# Minibinder variants against a GGDEF domain-containing protein

The target is a GGDEF domain-containing protein from Xanthomonadales.

Target sequence: LTGLPNRRAFDLALKRALEAARREQRPLSLAMLDVDHFKAVNDKYSHSIGDTVLREVGRLLIETSRASDFAARVGGEEFALIFHDTTLVQARSTCERLRQAFHAQADWADVTDLQISFSAGLAEWNGEGESESALVQRADDALYQAKQDGRDRICIG

Starting binder sequence: DDFFDYLENLIERKIRYLDDSDPEARFYYYLRFALEAYLDEQEEAGEPEDEDDFFDYYYELPGEDYFGEYFDKLRRRRRR

The predicted pose of the binder on its target:
Amino acid sequence: LTGLPNRRAFDLALKRALEAARREQRPLSLAMLDVDHFKAVNDKYSHSIGDTVLREVGRLLIETSRASDFAARVGGEEFALIFHDTTLVQARSTCERLRQAFHAQADWADVTDLQISFSAGLAEWNGEGESESALVQRADDALYQAKQDGRDRICIG
Amino acid sequence: DDFFDYLENLIERKIRYLDDSDPEARFYYYLRFALEAYLDEQEEAGEPEDEDDFFDYYYELPGEDYFGEYFDKLRRRRRR
């Protein structure tokens, strides 16, 4: 649908990215993202419009991240970005640029006045002692916090 | 020359010289990921590396082919 790698590819990519980061002693960061109020878009307009929104989300992820970053769709409205050689500060800067790009886009799915935002949880890998699942959990917990804090924001895990 | 040596060298060259904003660069980063995963799986299983097997692996890895046009072009050039 979006053309992005799926959940299985994401899981494998994260494992390999952490292996490389450990070997090279370089930072790695992870963002977990959800499209805000996506069910409401499908309910108000249609699943076809919702699908188009998801395609446009995927495009913005690709346009805003570096070629070396890994973008994936890991759920129906859930996306992930793996940022190699990237500190928390650098990753947050990219996520904020992405958030502003969402706000700047007019006519999502060619629907007048449709505005789309996302909530994100961002975590930097703590190093050798932190597993893939622990890193994902921290990012997920931060994503949950972003939604609880009012959505359309990035929380740090 | 061996297909896997060719592919590794091609990937290295493309990543080195393509601009980060070029969609083709993103394809080569993804291709590197797929190749490394395939080679690790073959090593763990004690199975030989095989060109056609890698092509099958690539088309199955992400569920749907994300960069199919680039990969198809690469496959056609190699077989010339």

All structures and effects reported here are computational predictions, not measurements.

## Helix 2 and its neighbours

The first variant has lysine in place of binder Arg26 and arginine in place of Glu36. Arg26 lies against target Ile62 and Ala67 and hydrogen-bonds to Ser65 and the backbone of Arg66 and Asp69, while Glu36 pairs with target Arg16. The mutations are predicted to reduce affinity relative to the starting design. No reliable binding mode emerges. Lysine offers fewer hydrogen bonds than arginine, and Arg36 may repel target Arg16.

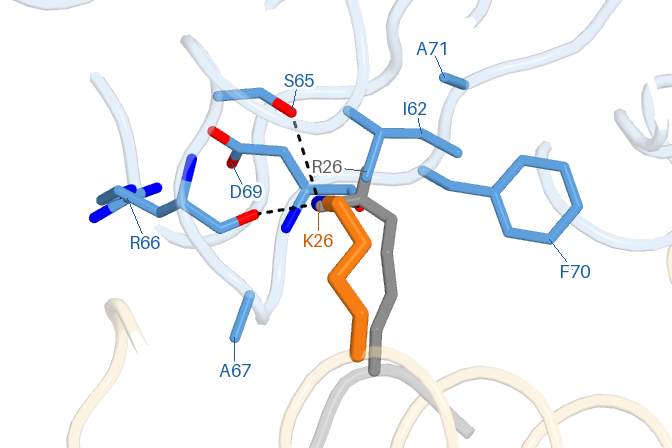
Lysine (orange) in place of Arg26 (gray), with target residues in blue, including Ile62, Ser65, Arg66 and Asp69. These views use one predicted model apiece and draw its polar contacts as dashes; the text follows the consensus of the predictions, so the two can differ.

Phenylalanine is next placed at two binder sites: in place of Tyr29, which rests on target Ala67 and Ser68, and of Ala37, which grazes target Leu12 and Arg16. Modelled binding is weaker than that of the starting design. The complex is too uncertain to interpret, although a ring at position 37 could crowd the interface.

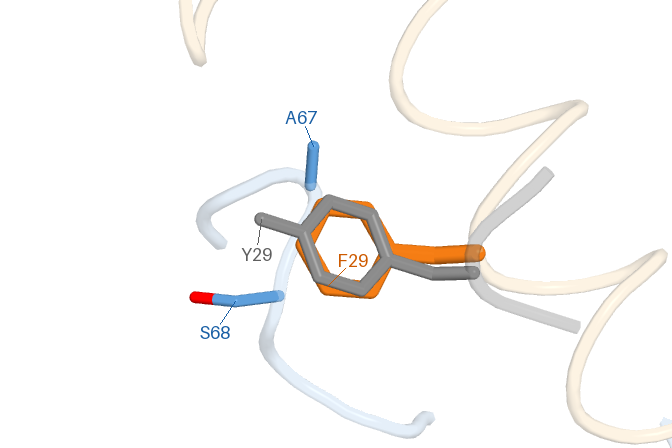
Phenylalanine in place of Tyr29, with target Ala67 and Ser68.

Another variant of the starting design has leucine in place of Phe33 and phenylalanine in place of Pro62. Phe33 covers target Leu12, Ala13, Arg16 and Phe70, whereas Pro62 only brushes target Pro5, Asn6 and Ala9. This variant is predicted to be much the stronger binder and becomes the best design so far. Leu33 keeps the same partners, Phe62 meets target Pro5 and Phe70, and binder Asp20 shifts to bond with target Ser68 as well as Ala67. Added nonpolar burial probably helps, but the mutations' shares are not separated here.

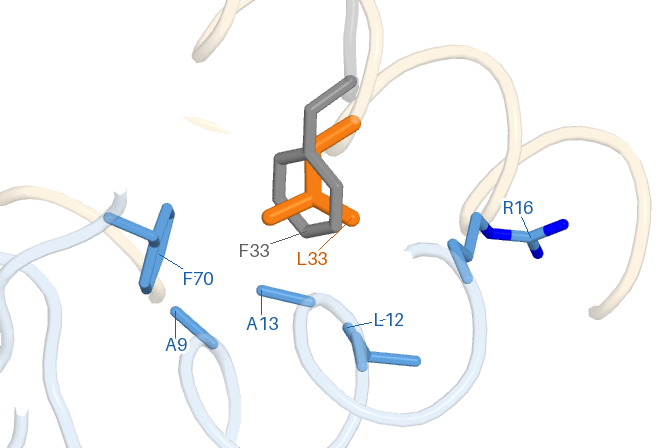
Leucine in place of Phe33, with target Leu12, Ala13, Arg16 and Phe70.

The new design receives lysine in place of Tyr30, which contacts target Pro5 and Phe70, and arginine in place of Tyr57, which skims target Arg8 and Leu12. The computed change in binding is a decrease. Neither new side chain holds a lasting contact. Loss of the ring at position 30 is a plausible cause, as is added positive charge near target Arg8.

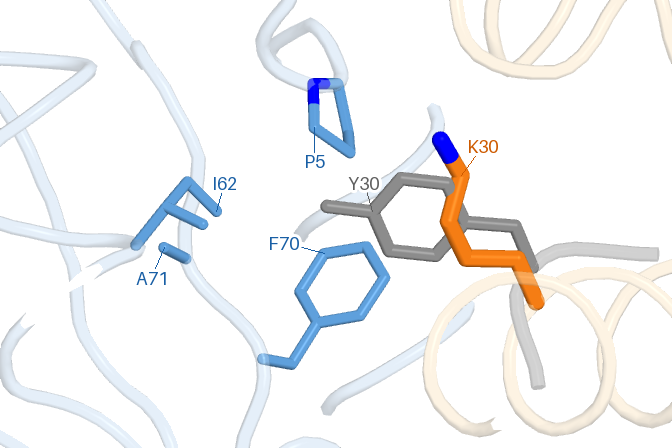
Lysine in place of Tyr30, with target Pro5, Ile62 and Phe70.

## The target's Ser65–Asp69 loop and Phe70 patch

One variant combines serine in place of Asp20, phenylalanine in place of Arg26, arginine in place of Glu36 and glutamate in place of Tyr57. Asp20 and Arg26 hydrogen-bond to the target loop, Glu36 pairs with target Arg16, and Tyr57 makes only marginal contact. The mutations are expected to leave the binder far inferior to the best design so far. It cannot be placed with confidence, perhaps because polar attachments to both the loop and target Arg16 are disrupted.

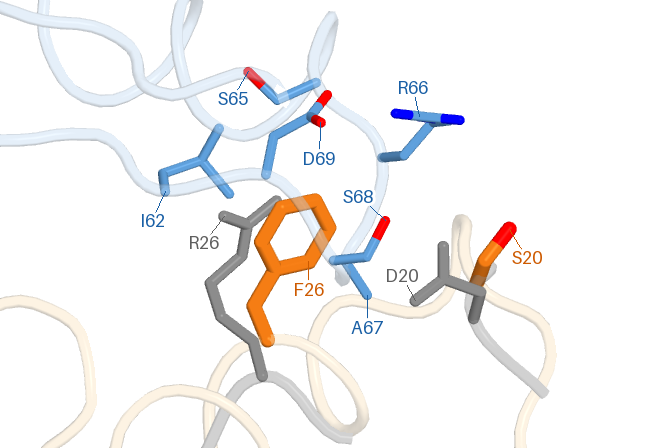
Phenylalanine in place of Arg26 and serine in place of Asp20, with target Ile62 and Ser65 through Asp69.

The next carries methionine in place of Arg26, aspartate in place of Glu41, glutamine in place of Glu60 and phenylalanine in place of Leu61. Arg26 holds the target loop, both glutamates pair with target Arg8, and Leu61 lies across target Arg8, Ala9 and Leu12. Judged against the best design so far, the set greatly diminishes predicted binding. Met26 touches the loop without hydrogen bonds, both salt bridges disappear, and Phe61 loses target Ala9 and Leu12. Any of these losses could contribute.

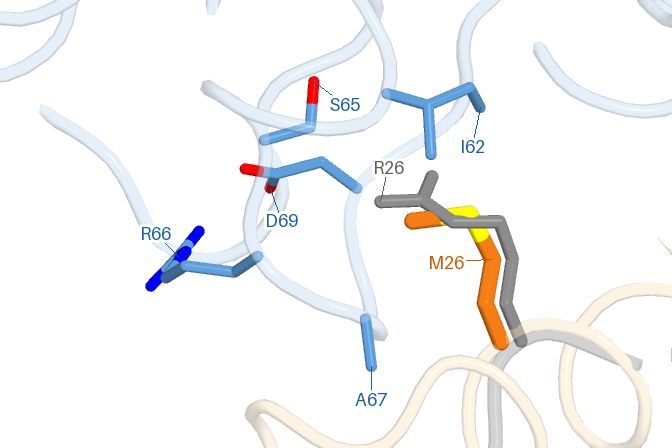
Methionine in place of Arg26, with target Ile62, Ser65 and Ala67.

Lysine in place of Leu33 is paired with alanine in place of Glu60. Leu33 occupies the patch around target Phe70, and Glu60 engages target Asn6 and Arg8. The pair is predicted to be strongly affinity-reducing. No dependable complex results, plausibly because a charge enters a nonpolar site while a salt bridge is removed.

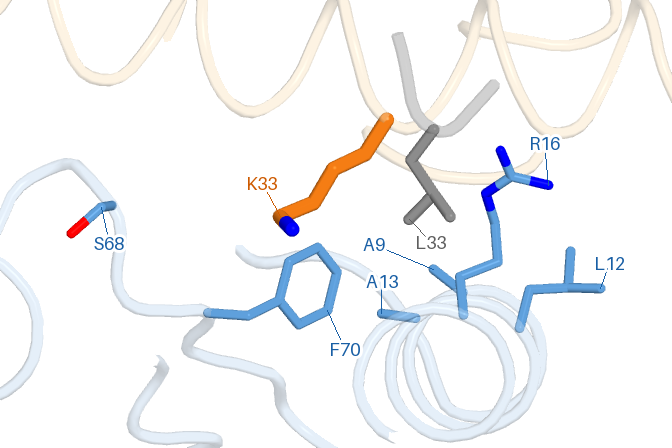
Lysine in place of Leu33, with target Leu12, Ala13, Arg16 and Phe70.

Tryptophan in place of Asp20 and leucine in place of Arg26 alter two binder residues that hydrogen-bond to the target loop. Computed binding is far weaker than that of the best design so far. The binder shifts: Trp20 reaches target Ala20, Glu24 and His84, Leu26 rests on target Ala67 and Ser68, and binder Tyr29 leaves the loop. The new contacts apparently cannot replace the lost hydrogen bonds.

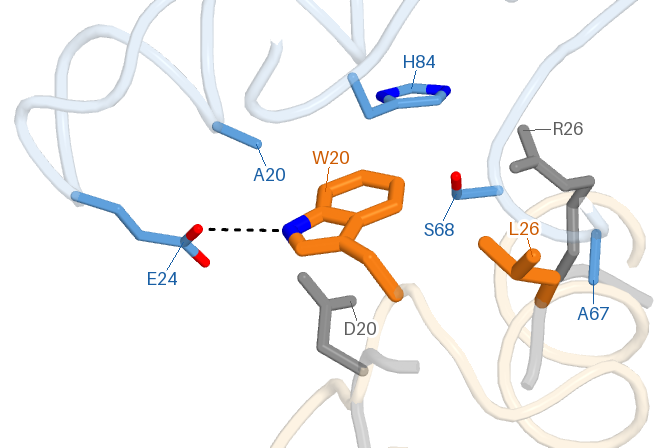
Leucine in place of Arg26 and tryptophan in place of Asp20, with the old binder overlaid on the new pose and target Ala20, Glu24, Ala67, Ser68 and His84 drawn.

A further variant has valine in place of Leu33, tyrosine in place of Asp40, aspartate in place of Glu41 and tryptophan in place of Phe62. Leu33 and Phe62 share target Phe70, while Asp40 and Glu41 pair with target Arg16 and Arg8, respectively. Built from the best design so far, it is modelled as much the weaker binder. Asp41 and Trp62 keep the old partners, but Val33 no longer reaches target Leu12 or Arg16. Tyr40 lies against target Arg16, which loses its salt bridges to binder positions 36 and 40. Poorer filling and lost charge pairing are likely causes.

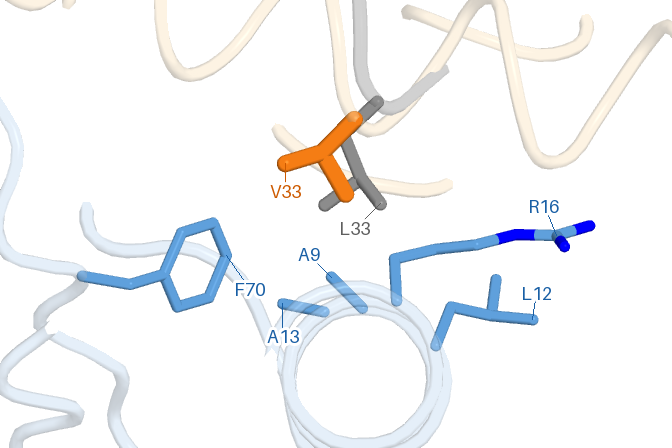
Valine in place of Leu33, with target Leu12, Ala13, Arg16 and Phe70.

Phenylalanine in place of the loop-binding Arg26 now accompanies methionine in place of Leu61, whose side chain meets target Arg8, Ala9 and Leu12. Predicted binding decreases. Phe26 lies along the loop but cannot donate arginine's hydrogen bonds, a probable cost. Met61 also loses target Arg8, and binder Phe62 loses target Phe70.

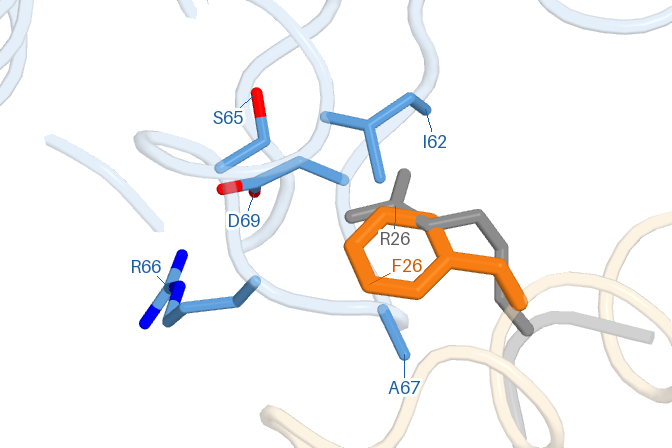
Phenylalanine in place of Arg26, with target Ile62, Ser65, Arg66 and Ala67.

Aspartate in place of Leu33 is examined alone, at the site formed by target Leu12, Ala13, Arg16 and Phe70. In expected binding, it is inferior to the best design so far. Asp33 scarcely reaches the patch, suggesting that nonpolar bulk matters more here than a negative charge near target Arg16.

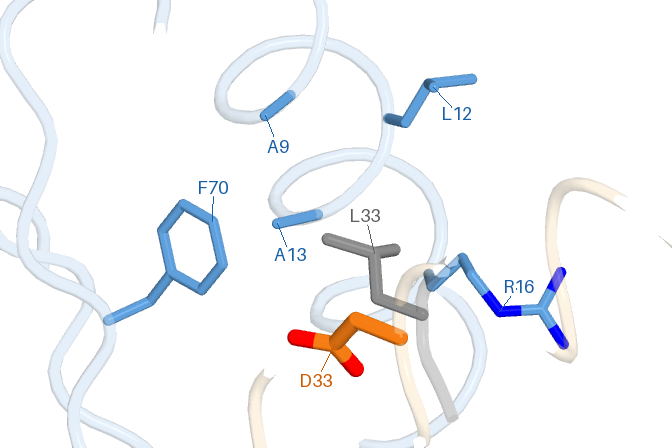
Aspartate in place of Leu33, with target Leu12, Ala13, Arg16 and Phe70.

## Around target Leu12 and Arg16

Serine in place of Ala37 adds a hydroxyl to a small side chain touching target Leu12. Judged against the best design so far, it improves predicted binding and is carried forward. Ser37 still touches target Leu12 and no new interaction appears, so the contacts do not explain the gain.

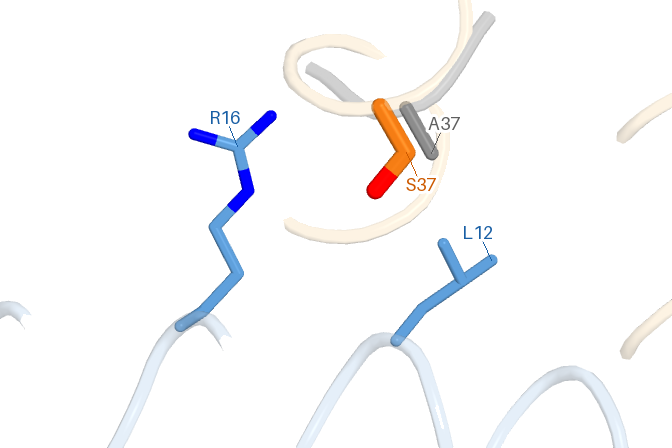
Serine in place of Ala37, with target Leu12 and Arg16.

The Ser37 design receives glutamate in place of Asn9, tyrosine in place of Glu36, valine in place of Tyr66 and isoleucine in place of Phe71. Of these, only Glu36 has a persistent contact at this stage, a hydrogen bond from its backbone to target Arg16. The set is predicted to enhance affinity, and all four mutations join the best design so far. Tyr36 lies against target Arg16 and Val66 meets target Gly3, while Glu9 and Ile71 make no lasting contact. An aromatic ring can suit arginine's flat, charged group, but no single mutation can be credited.

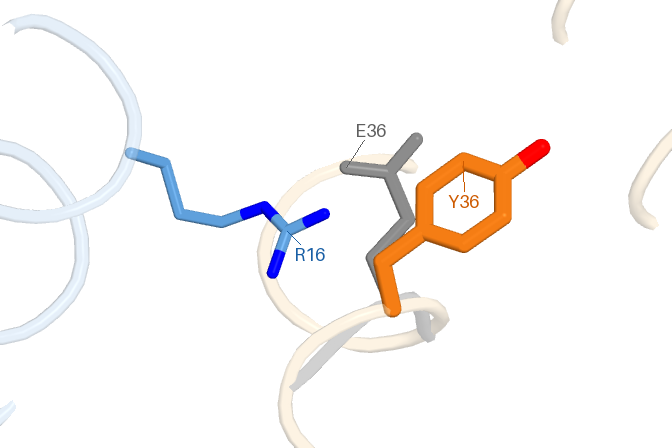
Tyrosine in place of Glu36, with target Arg16.

## Around target Ala67 and Ser68

Asparagine in place of Tyr29 exchanges the ring resting on target Ala67 and Ser68 for a small amide. Modelled binding is on par with that of the best design so far, which keeps Tyr29. Asn29 hydrogen-bonds to the backbone of target Ala67, possibly offsetting the lost packing.

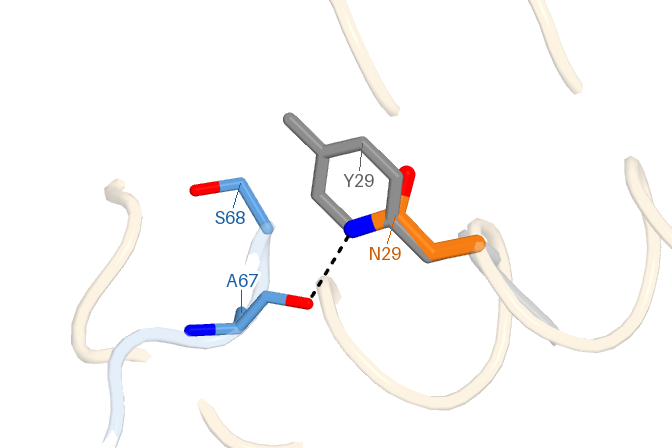
Asparagine in place of Tyr29, with target Ala67 and Ser68.

Another variant has isoleucine in place of Arg26, histidine in place of Tyr30, serine in place of Glu41 and lysine in place of Glu60. On the target, the original residues engage the loop, Pro5 and Phe70, Arg8, and Asn6, respectively. Built from the best design so far, it is predicted to be by far the weaker binder. His30 and Lys60 preserve the old contacts, but Ile26 touches only target Ala67 and Ser41 loses the salt bridge, making those two the likelier causes.

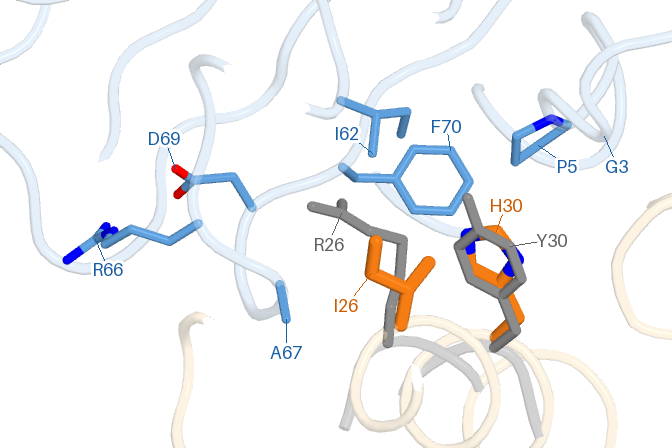
Isoleucine in place of Arg26 and histidine in place of Tyr30, with target Pro5, Ile62, Ala67 and Phe70.

Glutamate in place of Asp20 lengthens a residue that hydrogen-bonds to target Ala67 and Ser68. Computed binding is essentially unchanged, and Asp20 stays. Glu20 loses the backbone bond to target Ala67 but still bonds to target Ser68 and now leans on it, which may compensate.

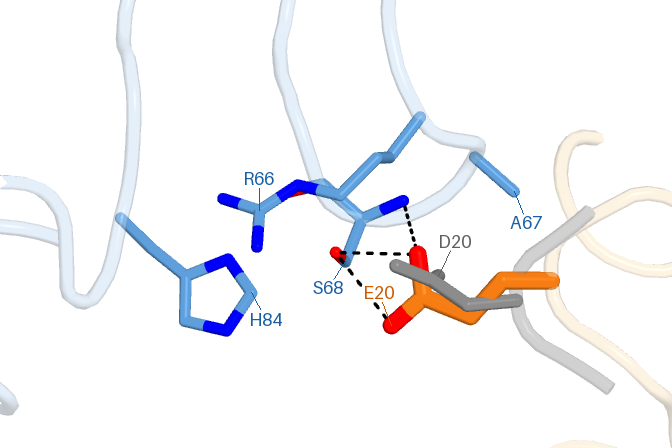
Glutamate in place of Asp20, with target Arg66, Ala67, Ser68 and His84.

## The surface around target Ala9

Phenylalanine is introduced in place of both Leu33, on the target's Phe70 patch, and Tyr57, at the edge of target Arg8 and Leu12. Expected binding is far inferior to that of the best design so far. Phe33 adds target Ala9 to its partners and Phe57 remains peripheral, but binder Asp20 loses its hydrogen bonds to the loop. The larger residue at position 33 may change how the binder sits, although an effect of Phe57 cannot be excluded.

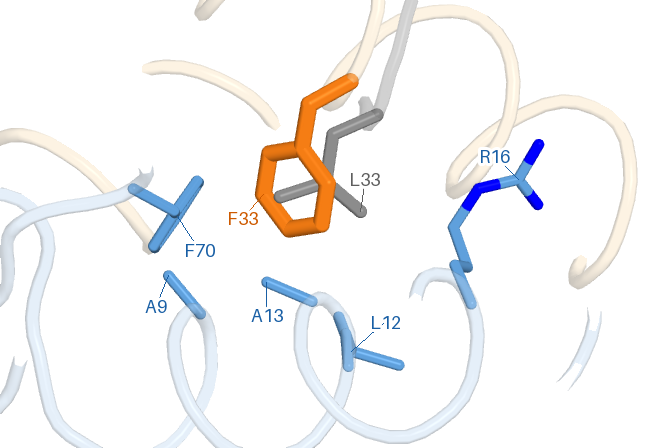
Phenylalanine in place of Leu33, with target Ala9, Leu12, Ala13, Arg16 and Phe70.

Alanine in place of Leu61 shortens a residue that covers target Arg8, Ala9 and Leu12 and shares a backbone hydrogen bond with target Asn6. Against the best design so far, it sharply diminishes predicted binding. Ala61 bonds through its backbone to target Asn6 and Ala9, but the side-chain packing is gone and binder Asp20 releases target Ser68. Backbone bonds appear insufficient without leucine's bulk.

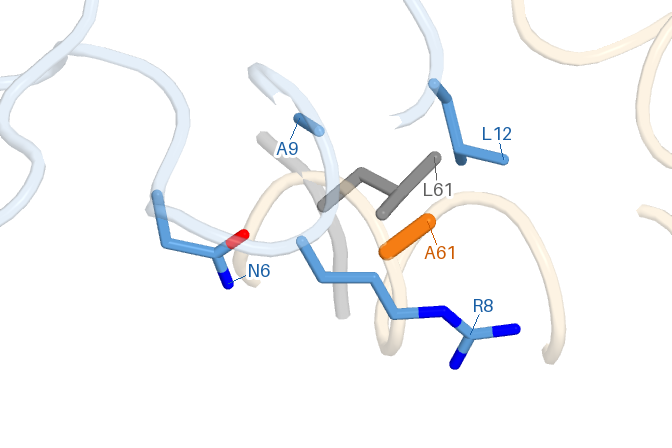
Alanine in place of Leu61, with target Asn6, Arg8, Ala9 and Leu12.

Leucine in place of Phe62 changes a side chain spanning target Pro5 and Phe70. The mutation is predicted to reduce affinity greatly. Leu62 retains only target Pro5, and binder Glu60 and Leu61 lose their backbone bonds to target Asn6. The ring probably both reaches target Phe70 and steadies the adjacent binder backbone.

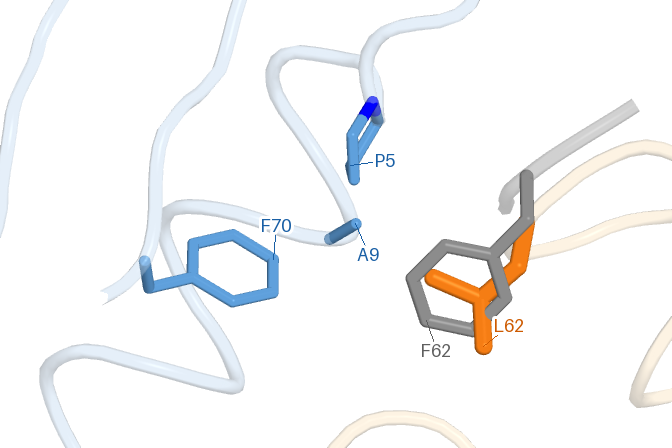
Leucine in place of Phe62, with target Pro5, Ala9 and Phe70.

## The whole interface

The best design overall differs from the start by Glu9, Leu33, Tyr36, Ser37, Phe62, Val66 and Ile71. Its interface is modelled with confidence, and its predicted binding is far stronger than that of the starting design.

Final binder sequence: DDFFDYLEELIERKIRYLDDSDPEARFYYYLRLALYSYLDEQEEAGEPEDEDDFFDYYYELFGEDVFGEYIDKLRRRRRR

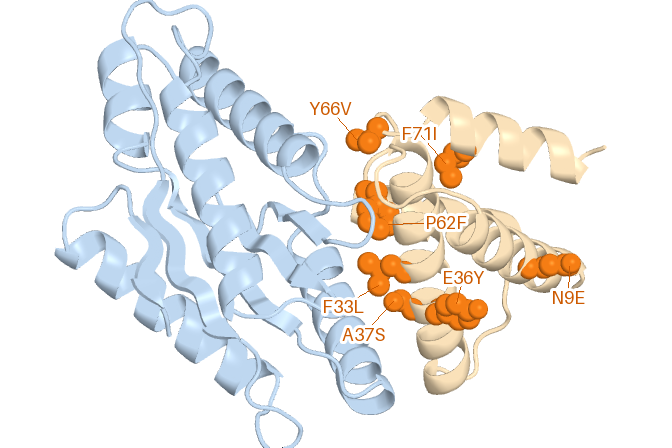
The final complex, with the target in pale blue, the binder in pale orange and side chains that differ from the start as orange spheres.

The predictions favor a closely fitted nonpolar core: binder Leu33 on target Leu12, Ala13, Arg16 and Phe70, binder Leu61 across target Arg8, Ala9 and Leu12, and binder Phe62 over target Pro5 and Phe70. Single mutations support each of these positions.

Around this core, they favor binder Arg26 donating hydrogen bonds to the target loop, a ring at position 30, and acidic residues at 40 and 41 facing target Arg16 and Arg8, although this evidence comes only from combined mutations. Serine suits binder position 37, and Tyr36 and Val66 belong to a favorable set. Position 20 accepts either acidic residue, and position 29 accepts tyrosine or asparagine.

The predictions disfavor trimming binder Leu61 or Phe62 and placing a charge at position 33. With less certainty, they also disfavor valine or phenylalanine at 33, replacing Arg26, and removing salt bridges or adding positive charge near target Arg8 and Arg16.